Scientist: The target is the chemotaxis protein CheX from Kineosporia: MIDPAELAAAQPDLEMLLVEMIASVLGEQAEPTGERLPPAVGLAVSRLVIQDANDGSFLGIEVRAEGTLITTLAATLLGVAEPAPDDMLDVIAELGNIAGGNVKSLLCHNGQLSLPSAQLVFEQSGEAPDAIRAAAGLLGNVMELVVMPLPAADPQTRWPSGSAQHEAEVSSL

The starting minibinder is: DRADRADRRDSRGGLRALRLLKEIFQAIRNGAPDEEIIELIRELAELSDPRQLRRFFRFFRRHFGDRDPSAFRLFREVIRSR

Here is the predicted structure of the unmutated complex.
């Protein structure tokens, strides 16, 4: 089980990770922020889990991006003027993978990191009370990273992560 | 150089892979020579695990699948060799 104090101490590193991810694609300096995502905003969301090798417990990871921000990220990364929903899903999944790898390195380096899921949602979910939240913004558009302990039993019911079905589609080529 | 190998996916490697993916898309759209695109794809493969490469291949297939058959086949071959 992750030490709550160790989880909380990682928060500034997660903020800087978000800044670096935005900068890597857009070349713009995002700023850490306390701003919350608006309740009625379209979001791209990616989820992963890390299973602790020692006790089998899970750490849930979620990257969230406002629709305007993920649209800009996808357009810039892929060199397209009008990214499709599938482009946004693919981009948020890759950002999730990068965030998951960094969380694993910081907090659970022996853990097994899942594949990322991706979905577009139109409303913000509530936060779990024991989650750690980091956020960075660019011109009022926010990206968030949420990390929380998950129960050892049935993590997929509460934190659906990437599935083999999505990866099997690529492999059939 | 040895410490950098450990960082391929987790920190600098993941961000470097993201920038390389962007560079590959730009090179294809700008009509860069096949050899240049091939070298960029190989560099991306060095920074990525096979699952990450498959996601990158899906990006590529969606946007370039029928328009650049040689680059598509090469990307596929890199994935199969990993």
């Amino acid at each position: 089980m992750i030490d709550p104090a160790e989880l909380a101490a990682a928060q500034p590193d997660l903020e800087m990770l978000l800044v670096e991810m935005i900068a890597s694609v857009l070349g713009e300096q995002a700023e850490p922020t306390g701003e919350r995502l608006p309740p009625a905003v379209g979001l791209a969301v990616s989820r992963l889990v890390i299973q602790d090798a020692n006790d089998g417990s899970f750490l849930g990871i979620e990257v969230r991006a406002e629709g305007t921000l993920i649209t800009t990220l996808a357009a810039t990364l892929l060199g397209v003027a009008e990214p499709a929903p599938d482009d946004m899903l693919d981009v948020i999944a890759e950002l999730g993978n990068i965030a998951g790898g960094n969380v694993k390195s910081l907090l659970c380096h022996n853990g097994q990191l899942s594949l990322p899921s991706a979905q577009l949602v139109f409303e913000q979910s509530g936060e779990a009370p024991d989650a750690i939240r980091a956020a960075a913004g660019l011109l009022g558009n926010v990206m968030e990273l949420v990390v929380m302990p998950l129960p050892a039993a049935d993590p997929q019911t509460r934190w659906p992560s990437g599935s083999a079905q999505h990866e099997a589609e690529v492999s059939s080529l | 150089d040895r410490a950098d190998r450990a960082d391929r996916r987790d920190s600098r490697g993941g961000l470097r892979a993201l920038r390389l993916l962007k560079e590959i898309f730009q090179a294809i759209r700008n009509g860069a020579p096949d050899e240049e695109i091939i070298e960029l794809i190989r560099e991306l493969a060095e920074l990525s695990d096979p699952r990450q490469l498959r996601r990158f291949f899906r990006f590529f297939r969606r946007h370039f699948g029928d328009r650049d058959p040689s680059a598509f086949r090469l990307f596929r071959e890199v994935i199969r060799s990993r």

All structures and binding effects here are computed predictions, not measurements. What does Gly14Lys do to the binder?

Colleague: It gives a predicted gain in binding. Gly14, in helix 1, only grazes the target's Ile98, whereas lysine rests against it, probably using the hydrocarbon part of its side chain. In helix 3, binder Arg55 adds packing against target Ala93 and Glu94, and binder His63 against target Val80. This variant becomes the parent sequence, on which further substitutions are made and judged.

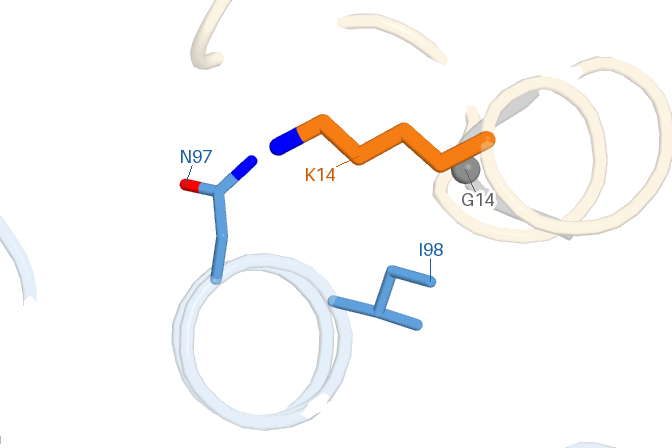
Gly14Lys beside target Asn97 and Ile98, with the old side chain gray, the new one orange and target residues blue. Only one of the repeated predictions is pictured each time, with dashes for its possible hydrogen bonds; the description keeps to bonds found in a majority of the models.

Scientist: What about Phe25Lys/Arg51Glu?

Colleague: That is a large predicted loss. In the parent sequence, Phe25 in helix 1 lies against target Leu78, and Arg51 in helix 3 against target Leu115. The variant cannot be placed reliably on CheX, so its contacts are unknown. Putting a charge where a ring covered leucine may be costly, but either substitution could be responsible.

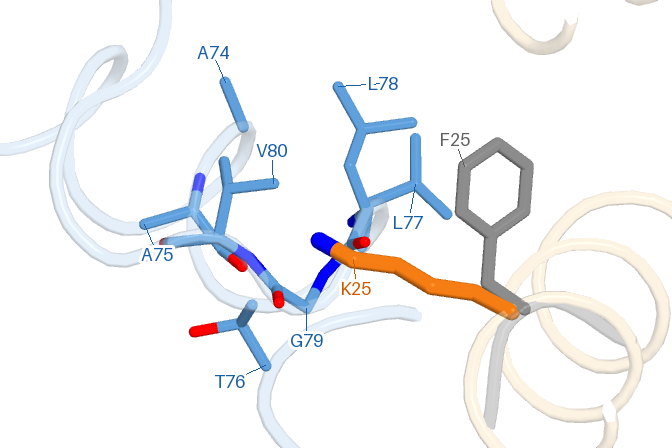
Phe25Lys overlaid on the parent pose, near target Leu77, Leu78 and Gly79.

Scientist: How does Phe57Tyr/Arg58Leu/Arg61Gln fare?

Colleague: By the model, it is far less likely to bind, and no dependable arrangement emerges. Of these helix 3 residues, Phe57 touches target Leu173, Arg61 just brushes it, and Arg58 forms a salt bridge with target Asp90 and a hydrogen bond to the backbone of target Val170. Leucine can make neither bond, which may contribute.

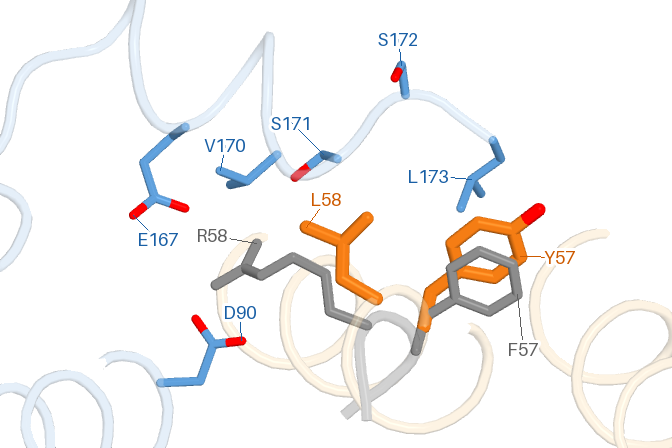
Arg58Leu and Phe57Tyr overlaid on the parent pose, near target Asp90, Val170 and Leu173.

Scientist: And Leu15Phe/Arg19Gln, in helix 1?

Colleague: The pair brings a predicted loss. Leu15 sits against target Met21 and Ile98, and phenylalanine keeps both while reaching target Leu17 and Glu20. Glutamine still touches target Ser24 but lacks arginine's hydrogen bond to it. The missing bond may matter, or the ring may fit less comfortably despite touching more.

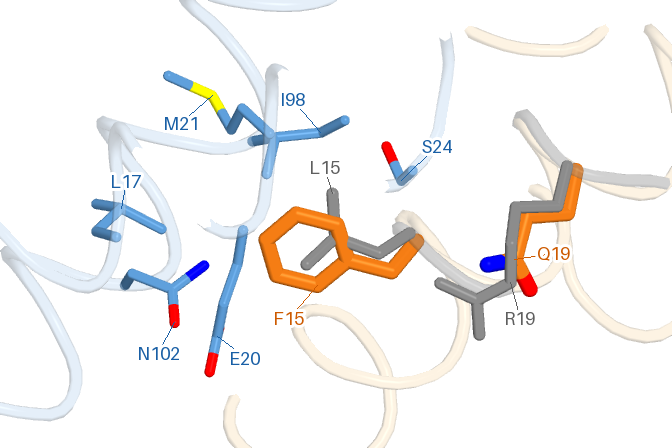
Leu15Phe and Arg19Gln with target Leu17, Glu20, Met21, Ser24 and Ile98.

Scientist: What happens with Asp4Asn/Arg29Trp/Arg54Gln?

Colleague: There is a large predicted loss, with no trustworthy complex to inspect. Binder Asp4 has no stable partner, and Arg54 touches target Ser171. Arg29, in helix 1, hydrogen bonds to the backbone of target Leu78 and Gly79. A rigid tryptophan would probably struggle to reproduce that, though its effect is not isolated.

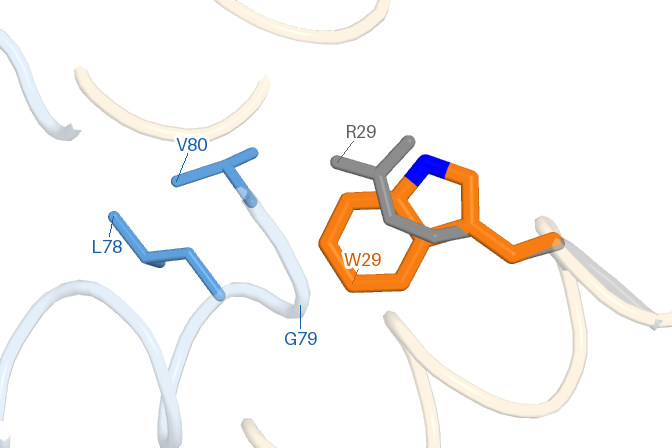
Arg29Trp overlaid on the parent pose, near target Leu78, Gly79 and Val80.

Scientist: What comes of Asp4His/Leu18Glu/Arg62Tyr?

Colleague: Binding is much less likely, by the model, and the variant's position is uncertain. Binder Leu18 normally nestles against target Val25 and Leu77, while Arg62 forms salt bridges with target Asp87 and Asp90. Putting a carboxylate among hydrophobic residues and removing a positive charge from an acidic patch could each hurt. Binder Asp4 has no lasting contact to lose.

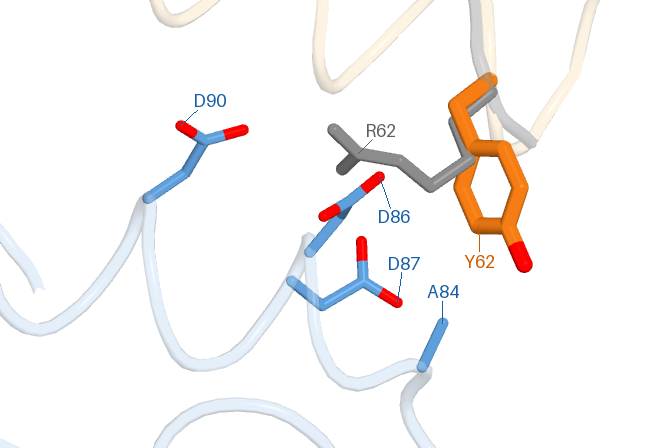
Arg62Tyr overlaid on the parent pose, near target Asp86, Asp87 and Asp90.

Scientist: How about Arg8Gln/Arg12Lys/Phe25Leu?

Colleague: These helix 1 substitutions give a large predicted loss, leaving the new contacts unresolved. In the parent sequence, Arg8 has no regular partner, Arg12 pairs with target Glu20, and Phe25 covers target Leu78. Lysine retains the charge and leucine the hydrophobicity, so reach or shape may matter at one of those positions.

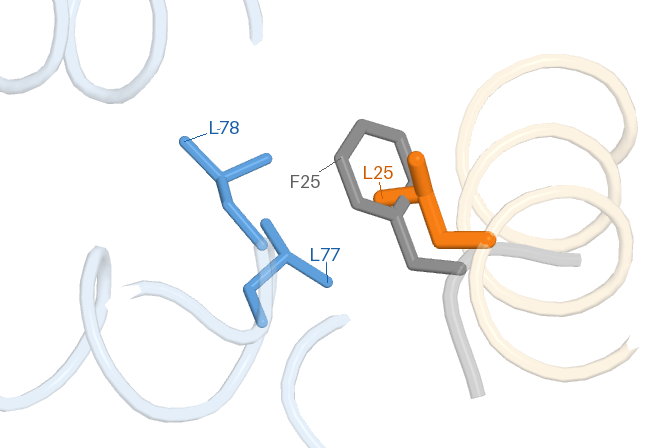
Phe25Leu beside target Leu77 and Leu78.

Scientist: And in helix 3, Arg55Ile/Arg62His/His63Lys?

Colleague: The model makes this variant far less likely to bind and finds no convincing placement. The original residues face an acidic stretch of CheX: Arg55 forms a salt bridge with target Glu94, Arg62 with target Asp87 and Asp90, and His63 hydrogen bonds to that same Asp87. The new lysine presumably cannot compensate for removing both arginines.

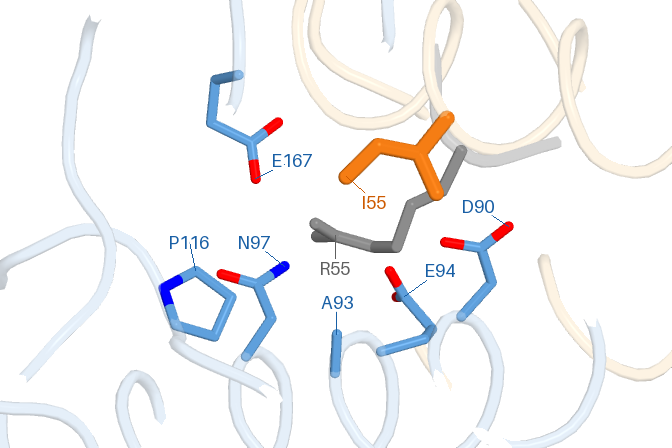
Arg55Ile overlaid on the parent pose, near target Asp90, Ala93 and Glu94.

Scientist: What does Leu15Glu/Phe57Lys/Phe59Trp do?

Colleague: It produces a large predicted loss. Binder Glu15 gives up leucine's contact with target Met21, although it reaches target Val25 and hydrogen bonds to Asn102. Lys57 loses target Leu173, and Trp59 adds target Leu77. Elsewhere, binder Arg12 loses its salt bridge, Leu21 its packing on target Leu77, and Lys22 its backbone bond to target Val25. The new charge or the larger ring may be unsettling helix 1.

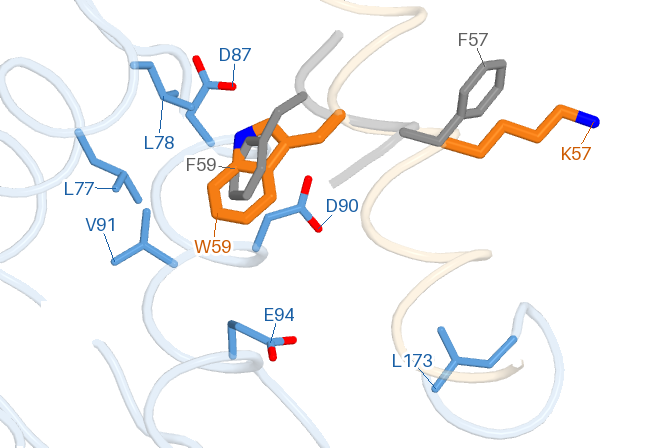
Phe59Trp and Phe57Lys with target Leu77, Leu78, Asp90, Val91 and Leu173.

Scientist: What about Leu18Trp alone?

Colleague: The predicted loss is large. Leucine fits against target Val25 and Leu77, while the tryptophan variant has no reliable bound structure. Both side chains are hydrophobic, so the likely explanation is that this site has too little room for a broad double ring.

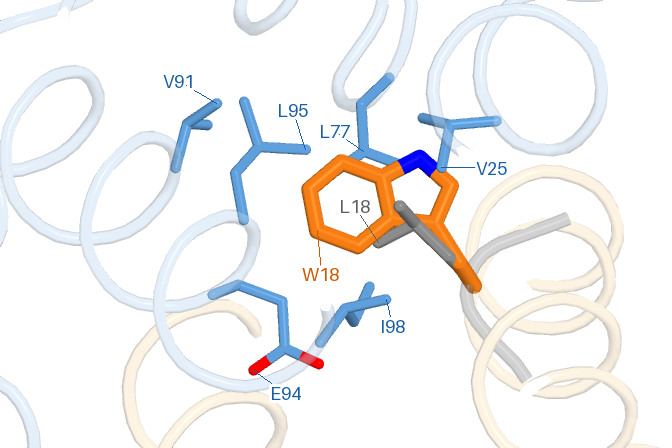
Leu18Trp overlaid on the parent pose, near target Val25, Leu77, Leu95 and Ile98.

Scientist: And Lys22Leu, a turn further along helix 1?

Colleague: That variant is much less likely to bind, by the model, which cannot settle where it sits. Lysine lies along target Leu77 and hydrogen bonds to the backbone of target Val25. Leucine could supply hydrophobic surface but has no side-chain donor, suggesting that lysine's long reach and polar tip matter.

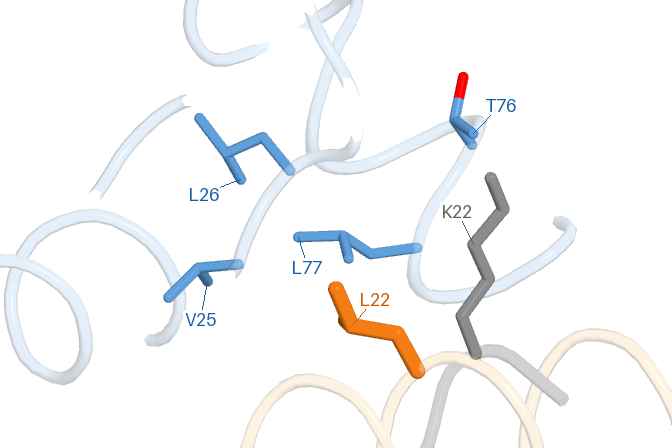
Lys22Leu overlaid on the parent pose, near target Val25 and Leu77.

Scientist: How does Phe25His/Phe59Tyr compare?

Colleague: It shows a large predicted loss and yields no credible complex. Both phenylalanines touch target Leu78, and Phe59 also meets target Asp90 and Val91. The replacements keep rings but add polar groups, which may be costly to bury around that leucine. Their separate effects are unknown.

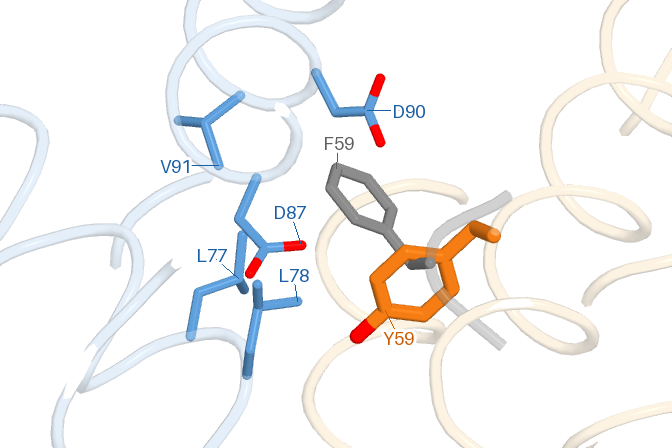
Phe59Tyr overlaid on the parent pose, near target Leu78, Asp90 and Val91.

Scientist: What happens with Asp7Asn/Phe59Leu?

Colleague: This variant is more likely to bind, by the model, and becomes the parent sequence. Binder Asp7 has no consistent contact, whereas asparagine lightly brushes target Lys104, Ser105 and His109. Leu59 keeps target Leu78 and Asp90 but lets go of Val91. Binder His63 now reaches Leu78 too, while Arg12 loses its salt bridge to target Glu20. A smaller hydrophobic residue might let helix 3 settle better, or removing the charge at position 7 might help.

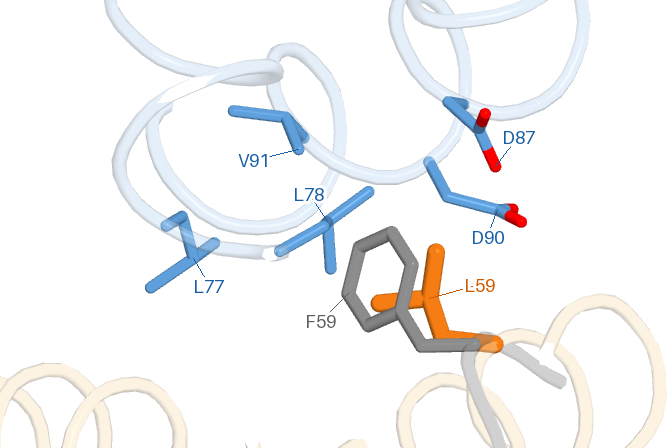
Phe59Leu with target Leu78, Asp90 and Val91.

Scientist: What about Gln26His/Arg51Tyr/Phe56Tyr?

Colleague: Together they give a predicted gain, and all three enter the parent sequence. His26 hydrogen bonds to the backbone of target Thr76, where glutamine has no steady partner. Tyr56 keeps phenylalanine's packing against target Glu94 and adds a hydrogen bond to it, while Tyr51 lies on target Leu115 as arginine does. Binder Lys14 gains target Gly101, but Leu21 loses target Leu77 and Gln52 loses its hold on target Glu94. The new hydrogen bonds plausibly outweigh those losses, though no single substitution can take the credit.

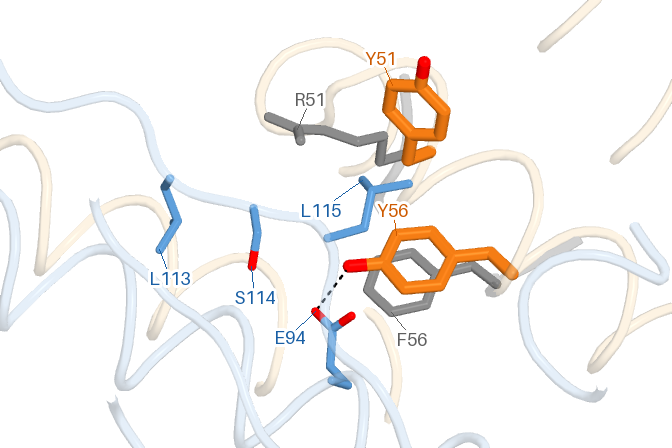
Arg51Tyr and Phe56Tyr with target Glu94 and Leu115.

Scientist: And Ile79Val, in helix 4?

Colleague: Predicted binding is essentially unchanged, so the parent sequence keeps isoleucine. Neither side chain makes lasting contact with CheX, which may be why trimming a methyl group matters little. Binder Tyr51 picks up a contact with target Glu167, without evident benefit.

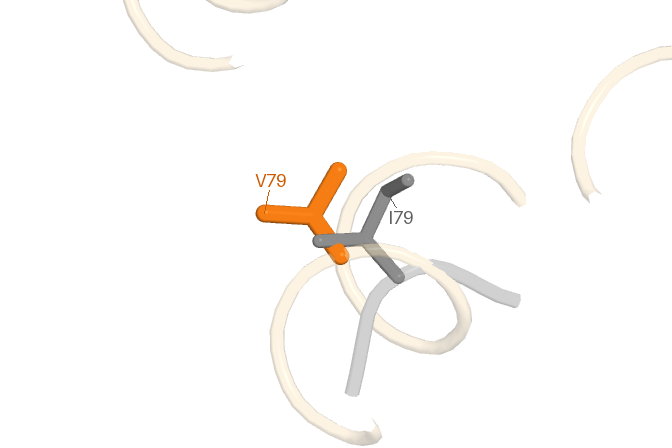
Ile79Val, with no target residue near enough to draw.

Scientist: How does Leu18Lys/Arg19Gln/Gln52Lys fare?

Colleague: It suffers a large predicted loss, and its contacts cannot be assigned. In the parent sequence, Leu18 sits among target Val25, Leu77 and Ile98, Arg19 hydrogen bonds to target Ser24, and Gln52 skims target Glu94 and Asn97. Burying a charge at position 18 is a plausible cause, consistent with the variant containing Leu18Glu. However, Arg19Gln also appears in an earlier predicted loss.

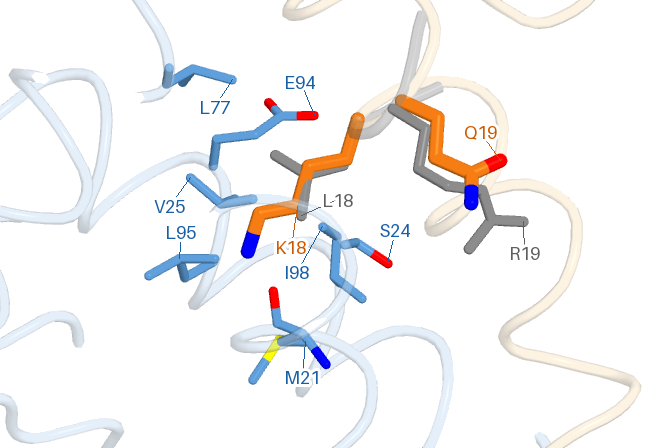
Leu18Lys and Arg19Gln overlaid on the parent pose, near target Ser24, Val25, Leu77 and Ile98.

Scientist: What does Asn7Gln/Lys14Leu/Arg55His do?

Colleague: By the model, it makes binding far less likely. Binder position 7 moves from target Ser105 to Leu106, and Leu14 keeps target Ile98 and Gly101 while adding Asn102. His55 makes a hydrogen bond to target Glu94 in place of arginine's salt bridge. Some new packing appears, including binder Leu18 against target Leu95, but Leu15 loses target Ile98, Arg29 its bond to target Gly79, and Arg58 its salt bridge to target Asp90. The binder seems to shift, perhaps because its charge pairing is poorer.

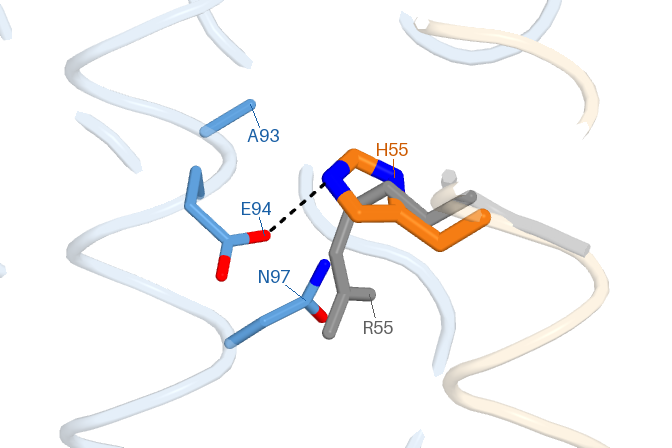
Arg55His near target Ala93, Glu94 and Asn97, with the parent binder overlaid on the variant's pose.

Scientist: And Arg2Asp/Ala6Asn?

Colleague: The variant is about as likely to bind as the parent sequence, by the model, and is not carried forward. Both positions lie at the start of helix 1 and have no persistent contact with CheX before or after, which probably explains why even a charge reversal is tolerated.

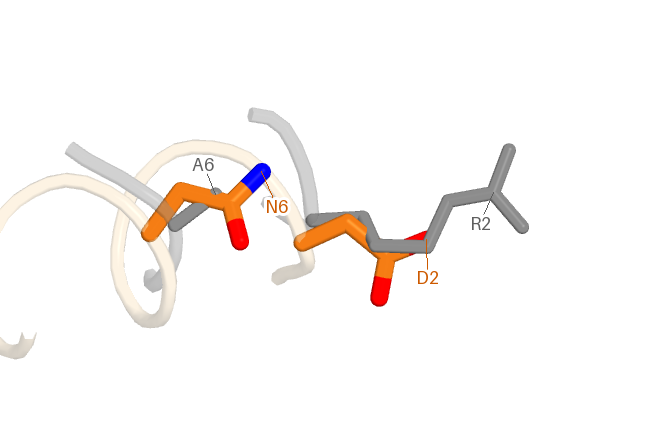
Arg2Asp and Ala6Asn, with no target residue near enough to draw.

Scientist: Which design is best overall?

Colleague: The one carrying Asp7Asn/Gly14Lys/Gln26His/Arg51Tyr/Phe56Tyr/Phe59Leu, a large predicted gain over the start with a confidently modelled interface. Its sequence is: DRADRANRRDSRGKLRALRLLKEIFHAIRNGAPDEEIIELIRELAELSDPYQLRRYFRLFRRHFGDRDPSAFRLFREVIRSR

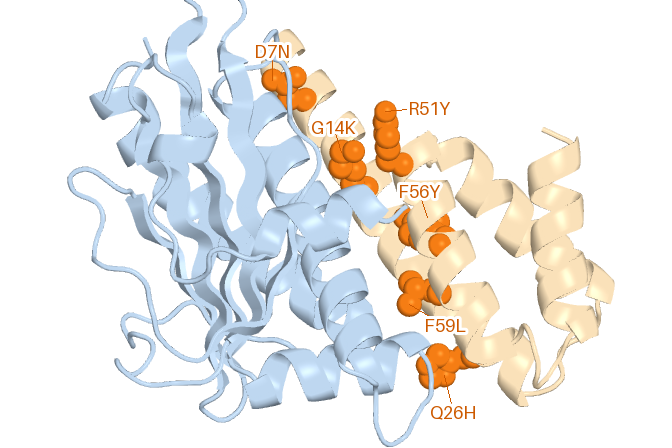
The whole final complex, with the target pale blue, the binder pale orange and side chains that differ from the start as orange spheres.

Scientist: So what does CheX want from a binder?

Colleague: The predictions favor a closely fitted hydrophobic center: binder Leu15 and Leu18 against target Met21, Val25, Leu77 and Ile98, and binder Phe25 and Leu59 around target Leu78. Beside it, lysine is preferred to glycine at position 14, where it reaches target Ile98.

Around that center, they favor hydrogen bond donors. Binder Lys22, His26 and Arg29 engage the target backbone, Arg19 meets target Ser24, Tyr56 target Glu94, and His63 target Asp87. They also favor long, positive side chains on helix 3, where Arg55, Arg58 and Arg62 pair with the target's Glu94, Asp90 and Asp87.

The clearest things to avoid are tryptophan at position 18 and leucine at 22, each a large predicted loss alone. Combined substitutions argue, less directly, against charged or polar groups in the hydrophobic center and against removing the arginines that face the acidic patch. Positions 2, 6 and 79, away from the interface, make little predicted difference with the residues tried.